Target, an S8 family serine peptidase from Vibrio (possibly a single domain of it): MSSAVVQAAVPESLAIPQAYLDSHPHPVHTVPPPAYAVDRILVKFRPGAAASDVGELMRESRAKALKVISGIDVHVLQVPVGTVEAQLARFNQNPNVLYAEPDI

Starting design, a 90-residue minibinder: NEAKRLYEKVEKQEHKIRKKFKKVKKSLSEEDRRQMEDQLYVLSYMRRLLARAVDEDDVKREFKLFKEANKASKKLRKFLKRLIKKLKKQ

In silico complex, binder last:
């Protein structure tokens, strides 16, 4: 019933996936977003982004490249502790960035 | 590479939903807008779990996450389509 109670305000076809619930027991609507890494973001850059433009963004953000997830071209970047939300906003506004999001 | 194919499929599905949602977001009721935002957050979180599974080379988890994310994406897309249809009738 607990899963069904969460789904009662959402059409049955939009039930929250179990894999999400296994990793995240919280209701989506009523609490802050789940915890994320305090100093890491995931970024995917636009194909063809110039290295100089990416480098400038990295310097402005004090971001350090940690790795690229093999096969999917998702960059794991370290950012100063406490700046994740600010850097997500900066990265998502940059035309060379397809998306930026918190790391788990 | 199979992991790339699975990840990119979920990634593209989410992008298409977000693009269409952006076009109608201001026309939706607050309740419908919040529901869309919450479900999109869940999809993005599942995609991040999938990225982690790819990074860890956990093939079993990759497939499980893909199946659930793909199913949720299709359902959310259908839900958004219904909302848009409702807007057009008004």
């Amino acid at each position: 019933m607990s899963s069904a109670v969460v789904q009662a305000a959402v059409p049955e076809s939009l039930a929250i996936p179990q894999a999400y619930l296994d990793s995240h027991p919280h209701p989506v609507h009523t609490v802050p977003p789940p915890a994320y890494a305090v100093d890491r973001i995931l970024v995917k850059f636009r194909p063809g982004a110039a290295a100089s433009d990416v480098g400038e963004l990295m310097r402005e953000s004090r971001a350090k490249a940690l790795k690229v997830i093999s096969g999917i071209d998702v960059h794991v970047l370290q950012v100063p502790v406490g700046t994740v939300e600010a850097q997500l906003a900066r990265f998502n506004q940059n035309p060379n960035v397809l998306y930026a999001e918190p790391d788990i | 590479n199979e992991a790339k194919r699975l990840y990119e499929k979920v990634e593209k599905q989410e992008h298409k939903i977000r693009k269409k949602f952006k076009k109608v977001k201001k026309s939706l009721s607050e309740e419908d807008r919040r529901q869309m935002e919450d479900q999109l957050y869940v999809l993005s979180y599942m995609r991040r779990l999938l990225a982690r599974a790819v990074d860890e080379d956990d093939v079993k988890r990759e497939f499980k996450l893909f199946k659930e994310a793909n199913k949720a994406s299709k359902k959310l897309r259908k839900f958004l389509k219904r909302l848009i249809k409702k807007l057009k009738k008004q």

The site combined a strand surface of the target, including L42, K44, Y99 and E101, with a neighbouring patch at K67, I69 and I72, the end of the chain at I104, and an early segment around L14, P17 and Y20. The binder met it with three helices. All structures and binding outcomes here were computed, with no affinity measurement behind them. Each step mutated the parent, meaning the best design up to that point.

Step 1 was H15->L, in binder helix 1. Benchmarked against the parent, the variant ranked higher for predicted binding. The histidine had made no consistent contact, whereas the leucine packed against target L98. A polar side chain had given way to a nonpolar one beside a hydrophobic partner, and burying that surface probably accounted for the gain. L15 was carried forward.

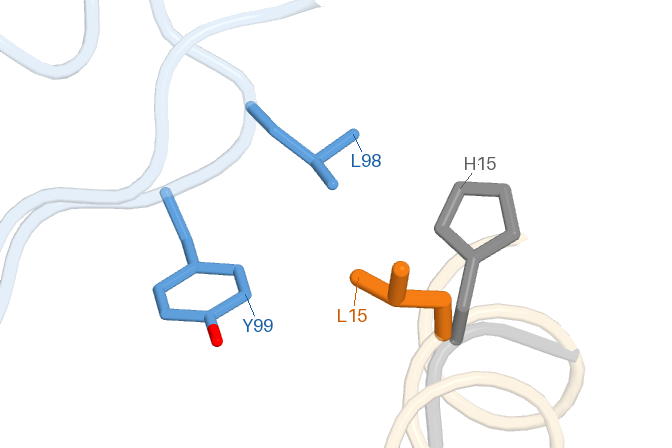
H15->L beside target L98 and Y99, with the old side chain in gray, the new one in orange and target residues in blue. Here and below, any dashes link polar atoms that lie close in one sampled model; a bond that most other predictions lack is treated as absent in the text.

Step 2, V54->I in helix 2, gave a variant expected to bind about as well as the parent. Valine had rested against target I69 and I72, while isoleucine touched only I72. Both are branched and hydrophobic, and the extra carbon apparently bought nothing. The parent kept V54.

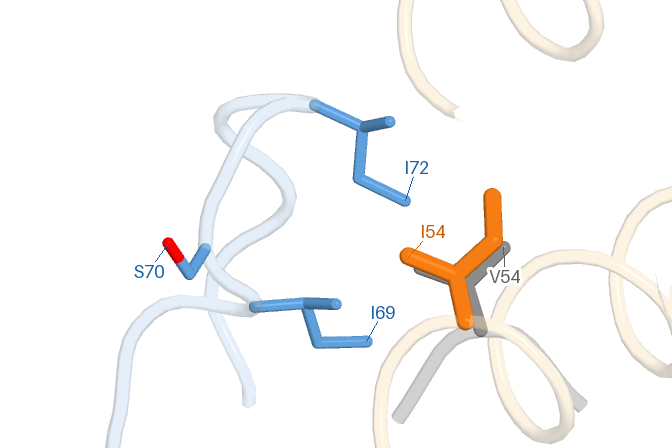
V54->I with target I69, S70 and I72.

Step 3 was R48->F, in helix 2, and predicted binding fell sharply. Arginine had lain along target L42, E101, P102 and I104 and hydrogen-bonded to the P102 backbone. Phenylalanine touched L42, D103 and I104 and could not make that bond. Binder L49 and R52 also lost their packing on I104, and L49 its contact with target S23, suggesting that the rigid ring fitted poorly and disturbed its neighbours. The mutation was dropped.

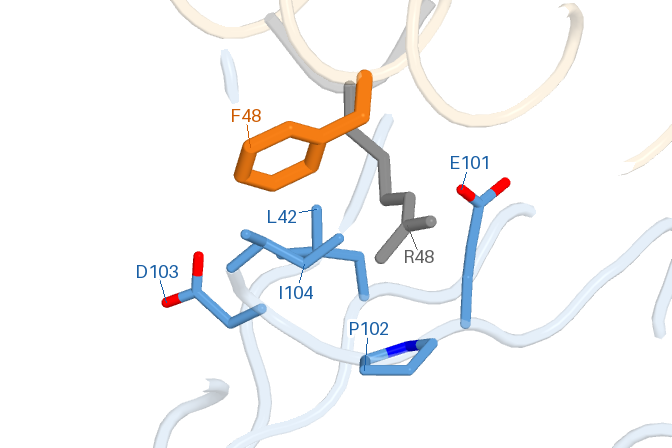
R48->F among target L42, E101, P102, D103 and I104.

Step 4 paired Y41->L with R47->F, both in helix 2. Together they rendered the binder far less potent in the prediction, with no reliable placement on the target. In the parent, Y41 had packed against target Y20 and P34, and R47 had leaned on Y99 while forming a salt bridge with E101. Losing the broad ring, the positive charge or both could have been responsible. Neither mutation was kept.

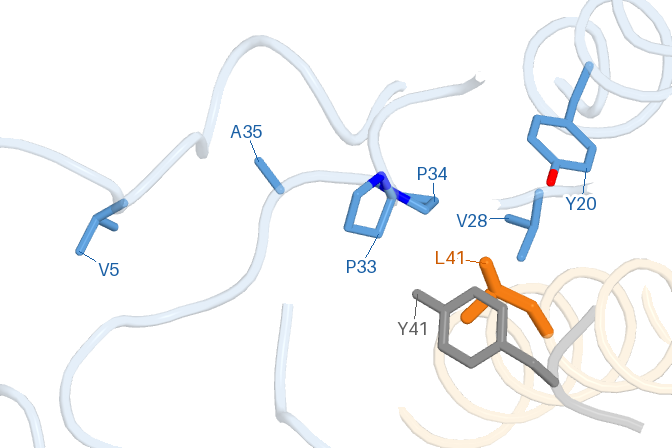
Y41->L with target Y20, P33, P34 and surrounding residues.

Step 5 combined R48->N in helix 2 with E68->L in helix 3, which seemed to leave computed affinity lower. The short asparagine kept the hydrogen bond to the target P102 backbone and the contact with I104, but lost the rest of arginine's packing. Binder L68 touched target L21, giving up glutamate's hydrogen bonds to the backbone of Q18 and A19. The binder also shifted, drawing its Y45 and M46 away from target Y20. The blame could not be divided, and the parent stood.

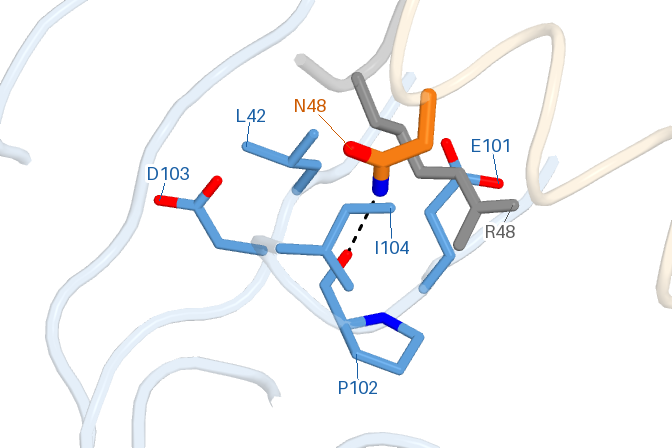
R48->N near target L42, E101, P102, D103 and I104.

Step 6 was D55->A, in helix 2. Set against the parent, it ranked far lower for predicted binding. Alanine still touched target I69, but the aspartate's salt bridge with target K67 was gone. Because this was a single mutation with a simple change in contacts, it gave good grounds to infer that the charge pair mattered. D55 stayed.

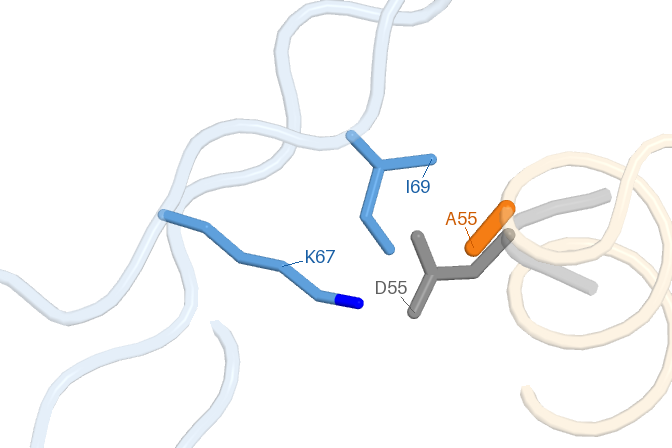
D55->A next to target K67 and I69.

Step 7 introduced S44->P and R47->L into helix 2, and the variant was expected to bind much less tightly than the parent. No dependable bound arrangement emerged. Serine had only grazed target E101, but proline lacks the amide hydrogen that a helix needs and may have distorted the backbone. Leucine, meanwhile, could not reproduce arginine's salt bridge with E101. Either would be a plausible cause, and both were discarded.

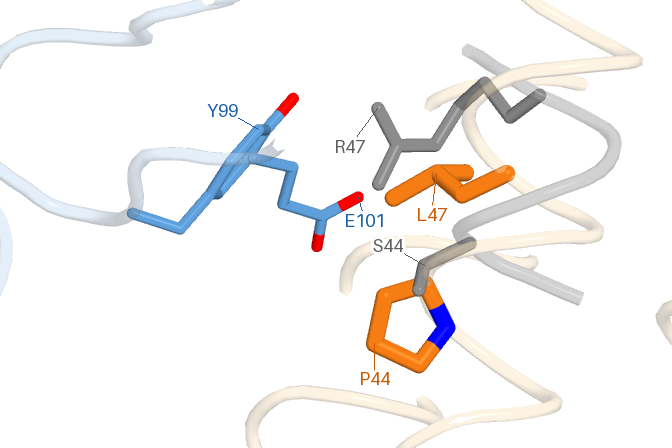
S44->P and R47->L with target Y99 and E101.

Step 8 made Y45->N and R48->I, both in helix 2, and binding was reduced in the prediction. Tyrosine had spread across target Y20, S23, H24 and I104; the smaller asparagine kept Y20 and I104 and added a hydrogen bond to Y20. Isoleucine retained packing on target L42, E101 and I104 but lost P102, including the backbone bond. Binder R52 also stopped packing on I104. Reduced coverage might have explained the decline, though neither mutation was tested alone. The parent was unchanged.

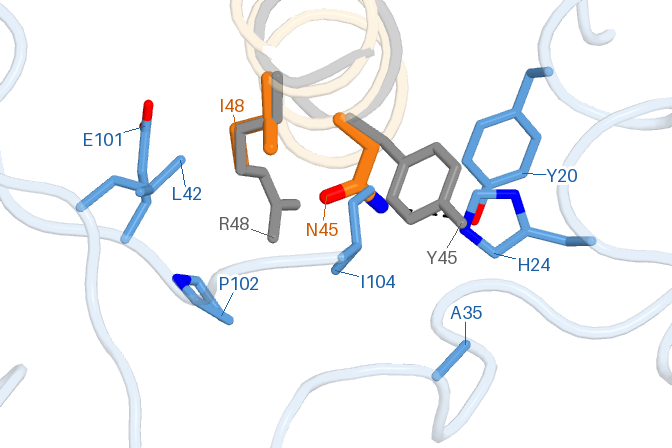
Y45->N and R48->I with target Y20, H24, L42, E101, P102 and I104.

Step 9, Y7->F in helix 1, left the modelled binder neither clearly more nor clearly less potent. Removing the hydroxyl eliminated a hydrogen bond to target Y99, while the ring still packed on target I72 and V74. That bond therefore seemed to contribute little, perhaps because water could serve both partners equally well. With nothing gained, Y7 remained.

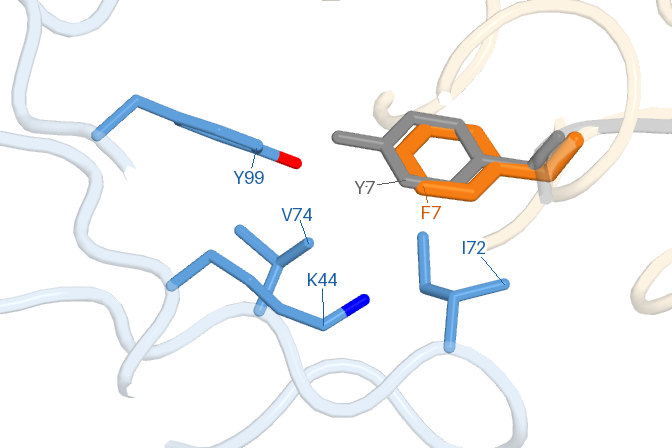
Y7->F among target K44, I72, V74 and Y99.

Step 10 was Q39->P, in helix 2, and it appeared to leave predicted affinity far lower. Glutamine had packed against target L14 and hydrogen-bonded to its backbone. The variant could not be positioned with confidence. Proline could not donate that bond and probably disrupted the helix too, so the result did not show that glutamine itself was required. The mutation was set aside.

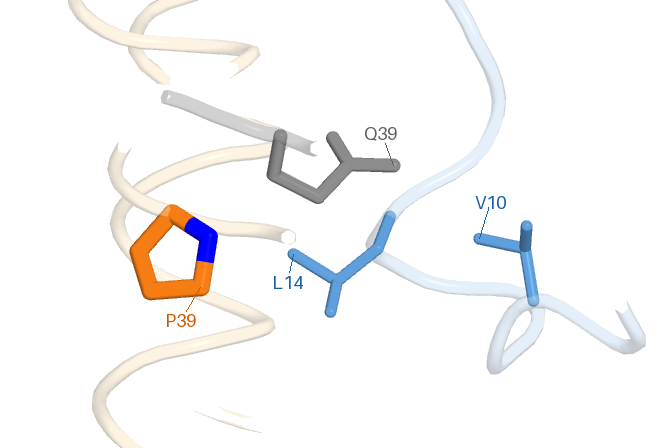
Q39->P, with the variant laid onto the parent's pose, near target V10 and L14.

Step 11 was V54->F, in helix 2. Compared with the parent, it ranked much lower for computed binding. The ring touched target I72 but not I69, and the binder moved. Its Y7 left target V74 and its V42 left target P17 and Y20, although binder L65 picked up Y20. Since isoleucine had been tolerated despite also losing I69, the likelier problem was the bulk of the ring. V54 was retained.

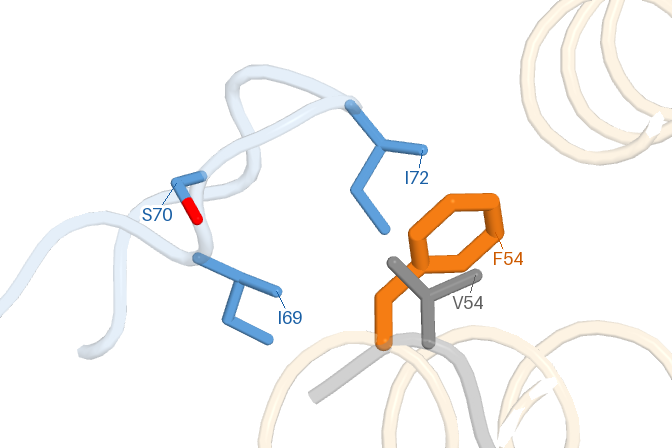
V54->F beside target I69, S70 and I72.

Step 12 joined R48->E with R52->Y in helix 2, giving a variant predicted to bind far less tightly than the parent. Its position on the target was uncertain. The arginines had hydrogen-bonded to the backbone of target P102 and I104, respectively, and both had packed on I104. Glutamate would bring a negative charge close to target E101 and D103, so repulsion was a reasonable guess, but the tyrosine may also have contributed. Neither went forward.

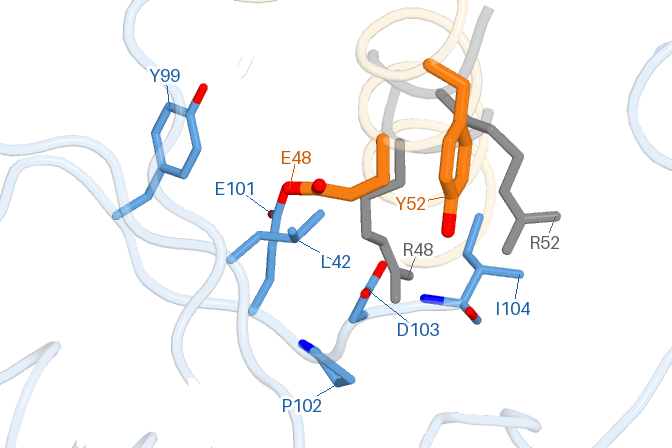
R48->E and R52->Y, with the variant laid onto the parent's pose, near target L42, Y99 and E101 through I104.

Step 13 was Q35->H, in helix 2, after which predicted binding declined. Glutamine had only brushed target V10 and L14, and histidine only brushed P11. The binder nevertheless shifted, its V42 losing target P17 and Y20 and its M46 losing Y20. The faint local contacts did not explain that movement. Q35 was kept.

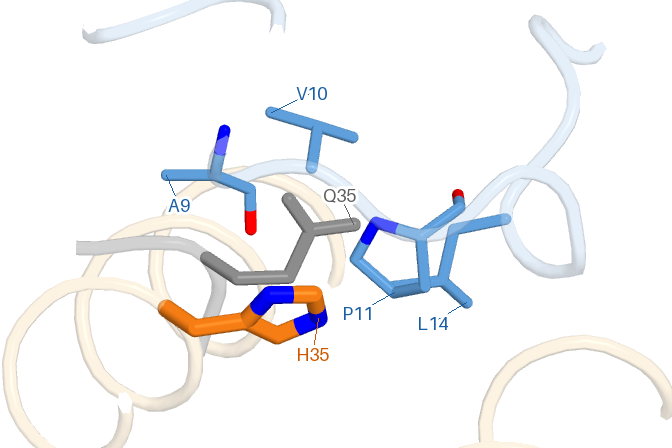
Q35->H near target A9, V10, P11 and L14.

Step 14, R52->H in helix 2, rendered the binder more potent in the prediction. Arginine had packed on target I104 and hydrogen-bonded to its backbone, whereas histidine formed a hydrogen bond with target D103. A compact polar ring may have suited this acidic partner, with less flexibility to surrender on binding than a long arginine. H52 joined L15 in the new parent.

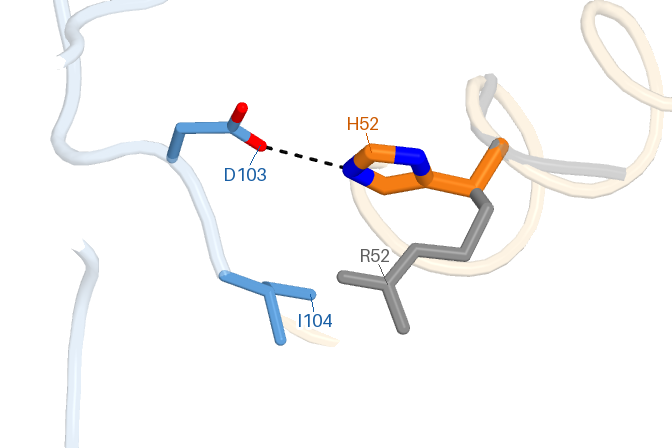
R52->H with target D103 and I104.

Step 15 combined Y41->I and D55->I in helix 2, which seemed to leave computed affinity much lower. No trustworthy complex was obtained. The mutations removed the ring that had packed on target Y20 and P34 and the charge that had paired with target K67. Step 6 suggested that losing D55 could suffice, so the cost of changing Y41 remained unknown. Both were rejected.

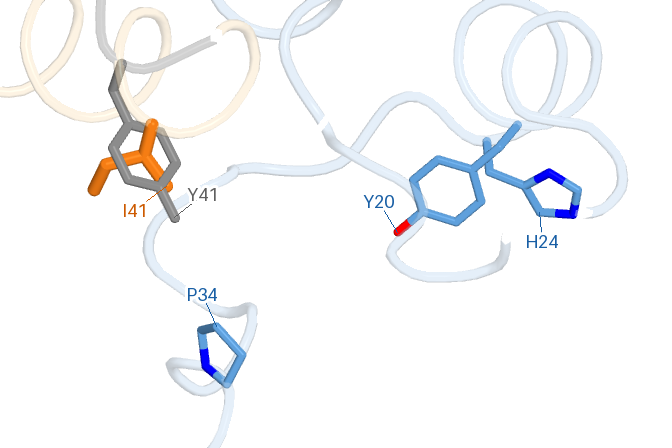
Y41->I near target Y20, H24 and P34.

Step 16 brought together R48->I and L49->H in helix 2. Benchmarked against the parent, the pair ranked higher for predicted binding. Isoleucine packed on target L42, E101 and I104 without arginine's bond to the P102 backbone. Histidine kept leucine's contact with target I104 but not with S23. The binder shifted, and its D38, Y41 and Y45 lost packing on target V28, P34 and Y20, respectively.

These contacts, mostly losses, did not explain the gain. R48->I had also been part of the decline in step 8, with a different partner and before H52, so the credit belonged to the pair in this setting. Both were carried forward.

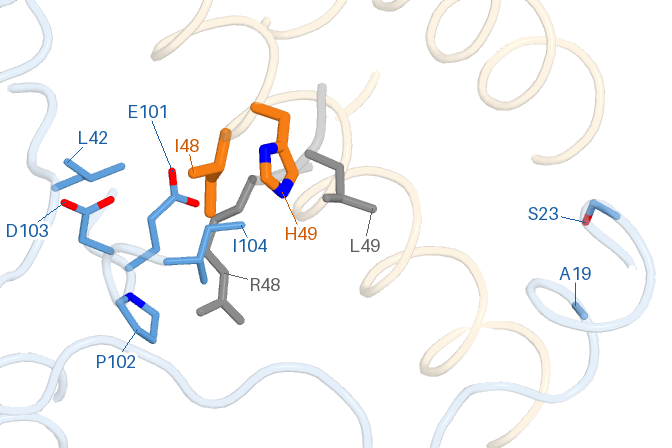
R48->I and L49->H with target S23, L42 and E101 through I104.

Step 17 was D55->L, in helix 2, and the variant was expected to bind less tightly than the parent. Leucine packed on target K67 and I69 but could not form the salt bridge. The binder moved, bringing its R34, Y41 and Y45 against target H29, P34 and L14, respectively. The added packing apparently did not make up for the lost charge pair, and D55 stayed.

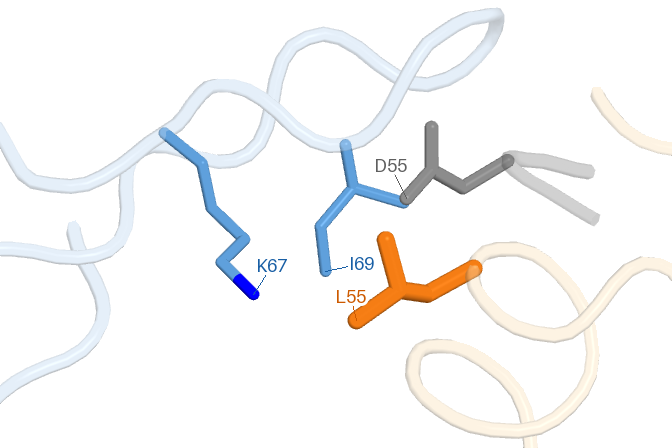
D55->L beside target K67 and I69.

The best design was therefore the one from step 16, carrying H15->L, R48->I, L49->H and R52->H. It ranked far above the starting design for predicted binding, and its interface was modelled with confidence.

Final design: NEAKRLYEKVEKQELKIRKKFKKVKKSLSEEDRRQMEDQLYVLSYMRIHLAHAVDEDDVKREFKLFKEANKASKKLRKFLKRLIKKLKKQ

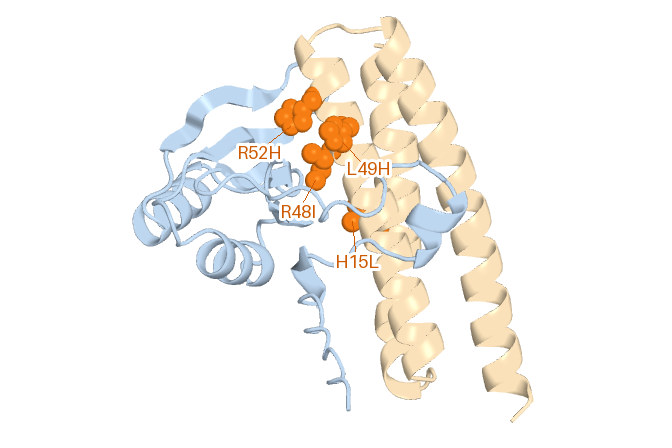
The final complex, with the target in pale blue, the binder in pale orange and the side chains that differ from the start as orange spheres.

For this target, the predictions favored well-sized hydrophobic contacts alongside charge pairs. In binder helix 1, that meant leucine at 15 against target L98 and an aromatic ring at 7 against target I72 and V74, with the hydroxyl optional. Binder E11 paired with target K44, though it was never varied.

In helix 2, the clearest preference was for aspartate at 55, facing target K67, since every uncharged replacement fared worse. Position 54 suited a small branched side chain against target I72. Histidine was favored at 52, beside target D103, as was the combination of I48 and H49 around target I104. Arginine at 47, paired with target E101, looked worth keeping, although it was only ever changed alongside another residue.

The predictions argued against phenylalanine at binder 48 or 54, histidine at 35 and proline within helix 2, and more tentatively against a negative charge at 48.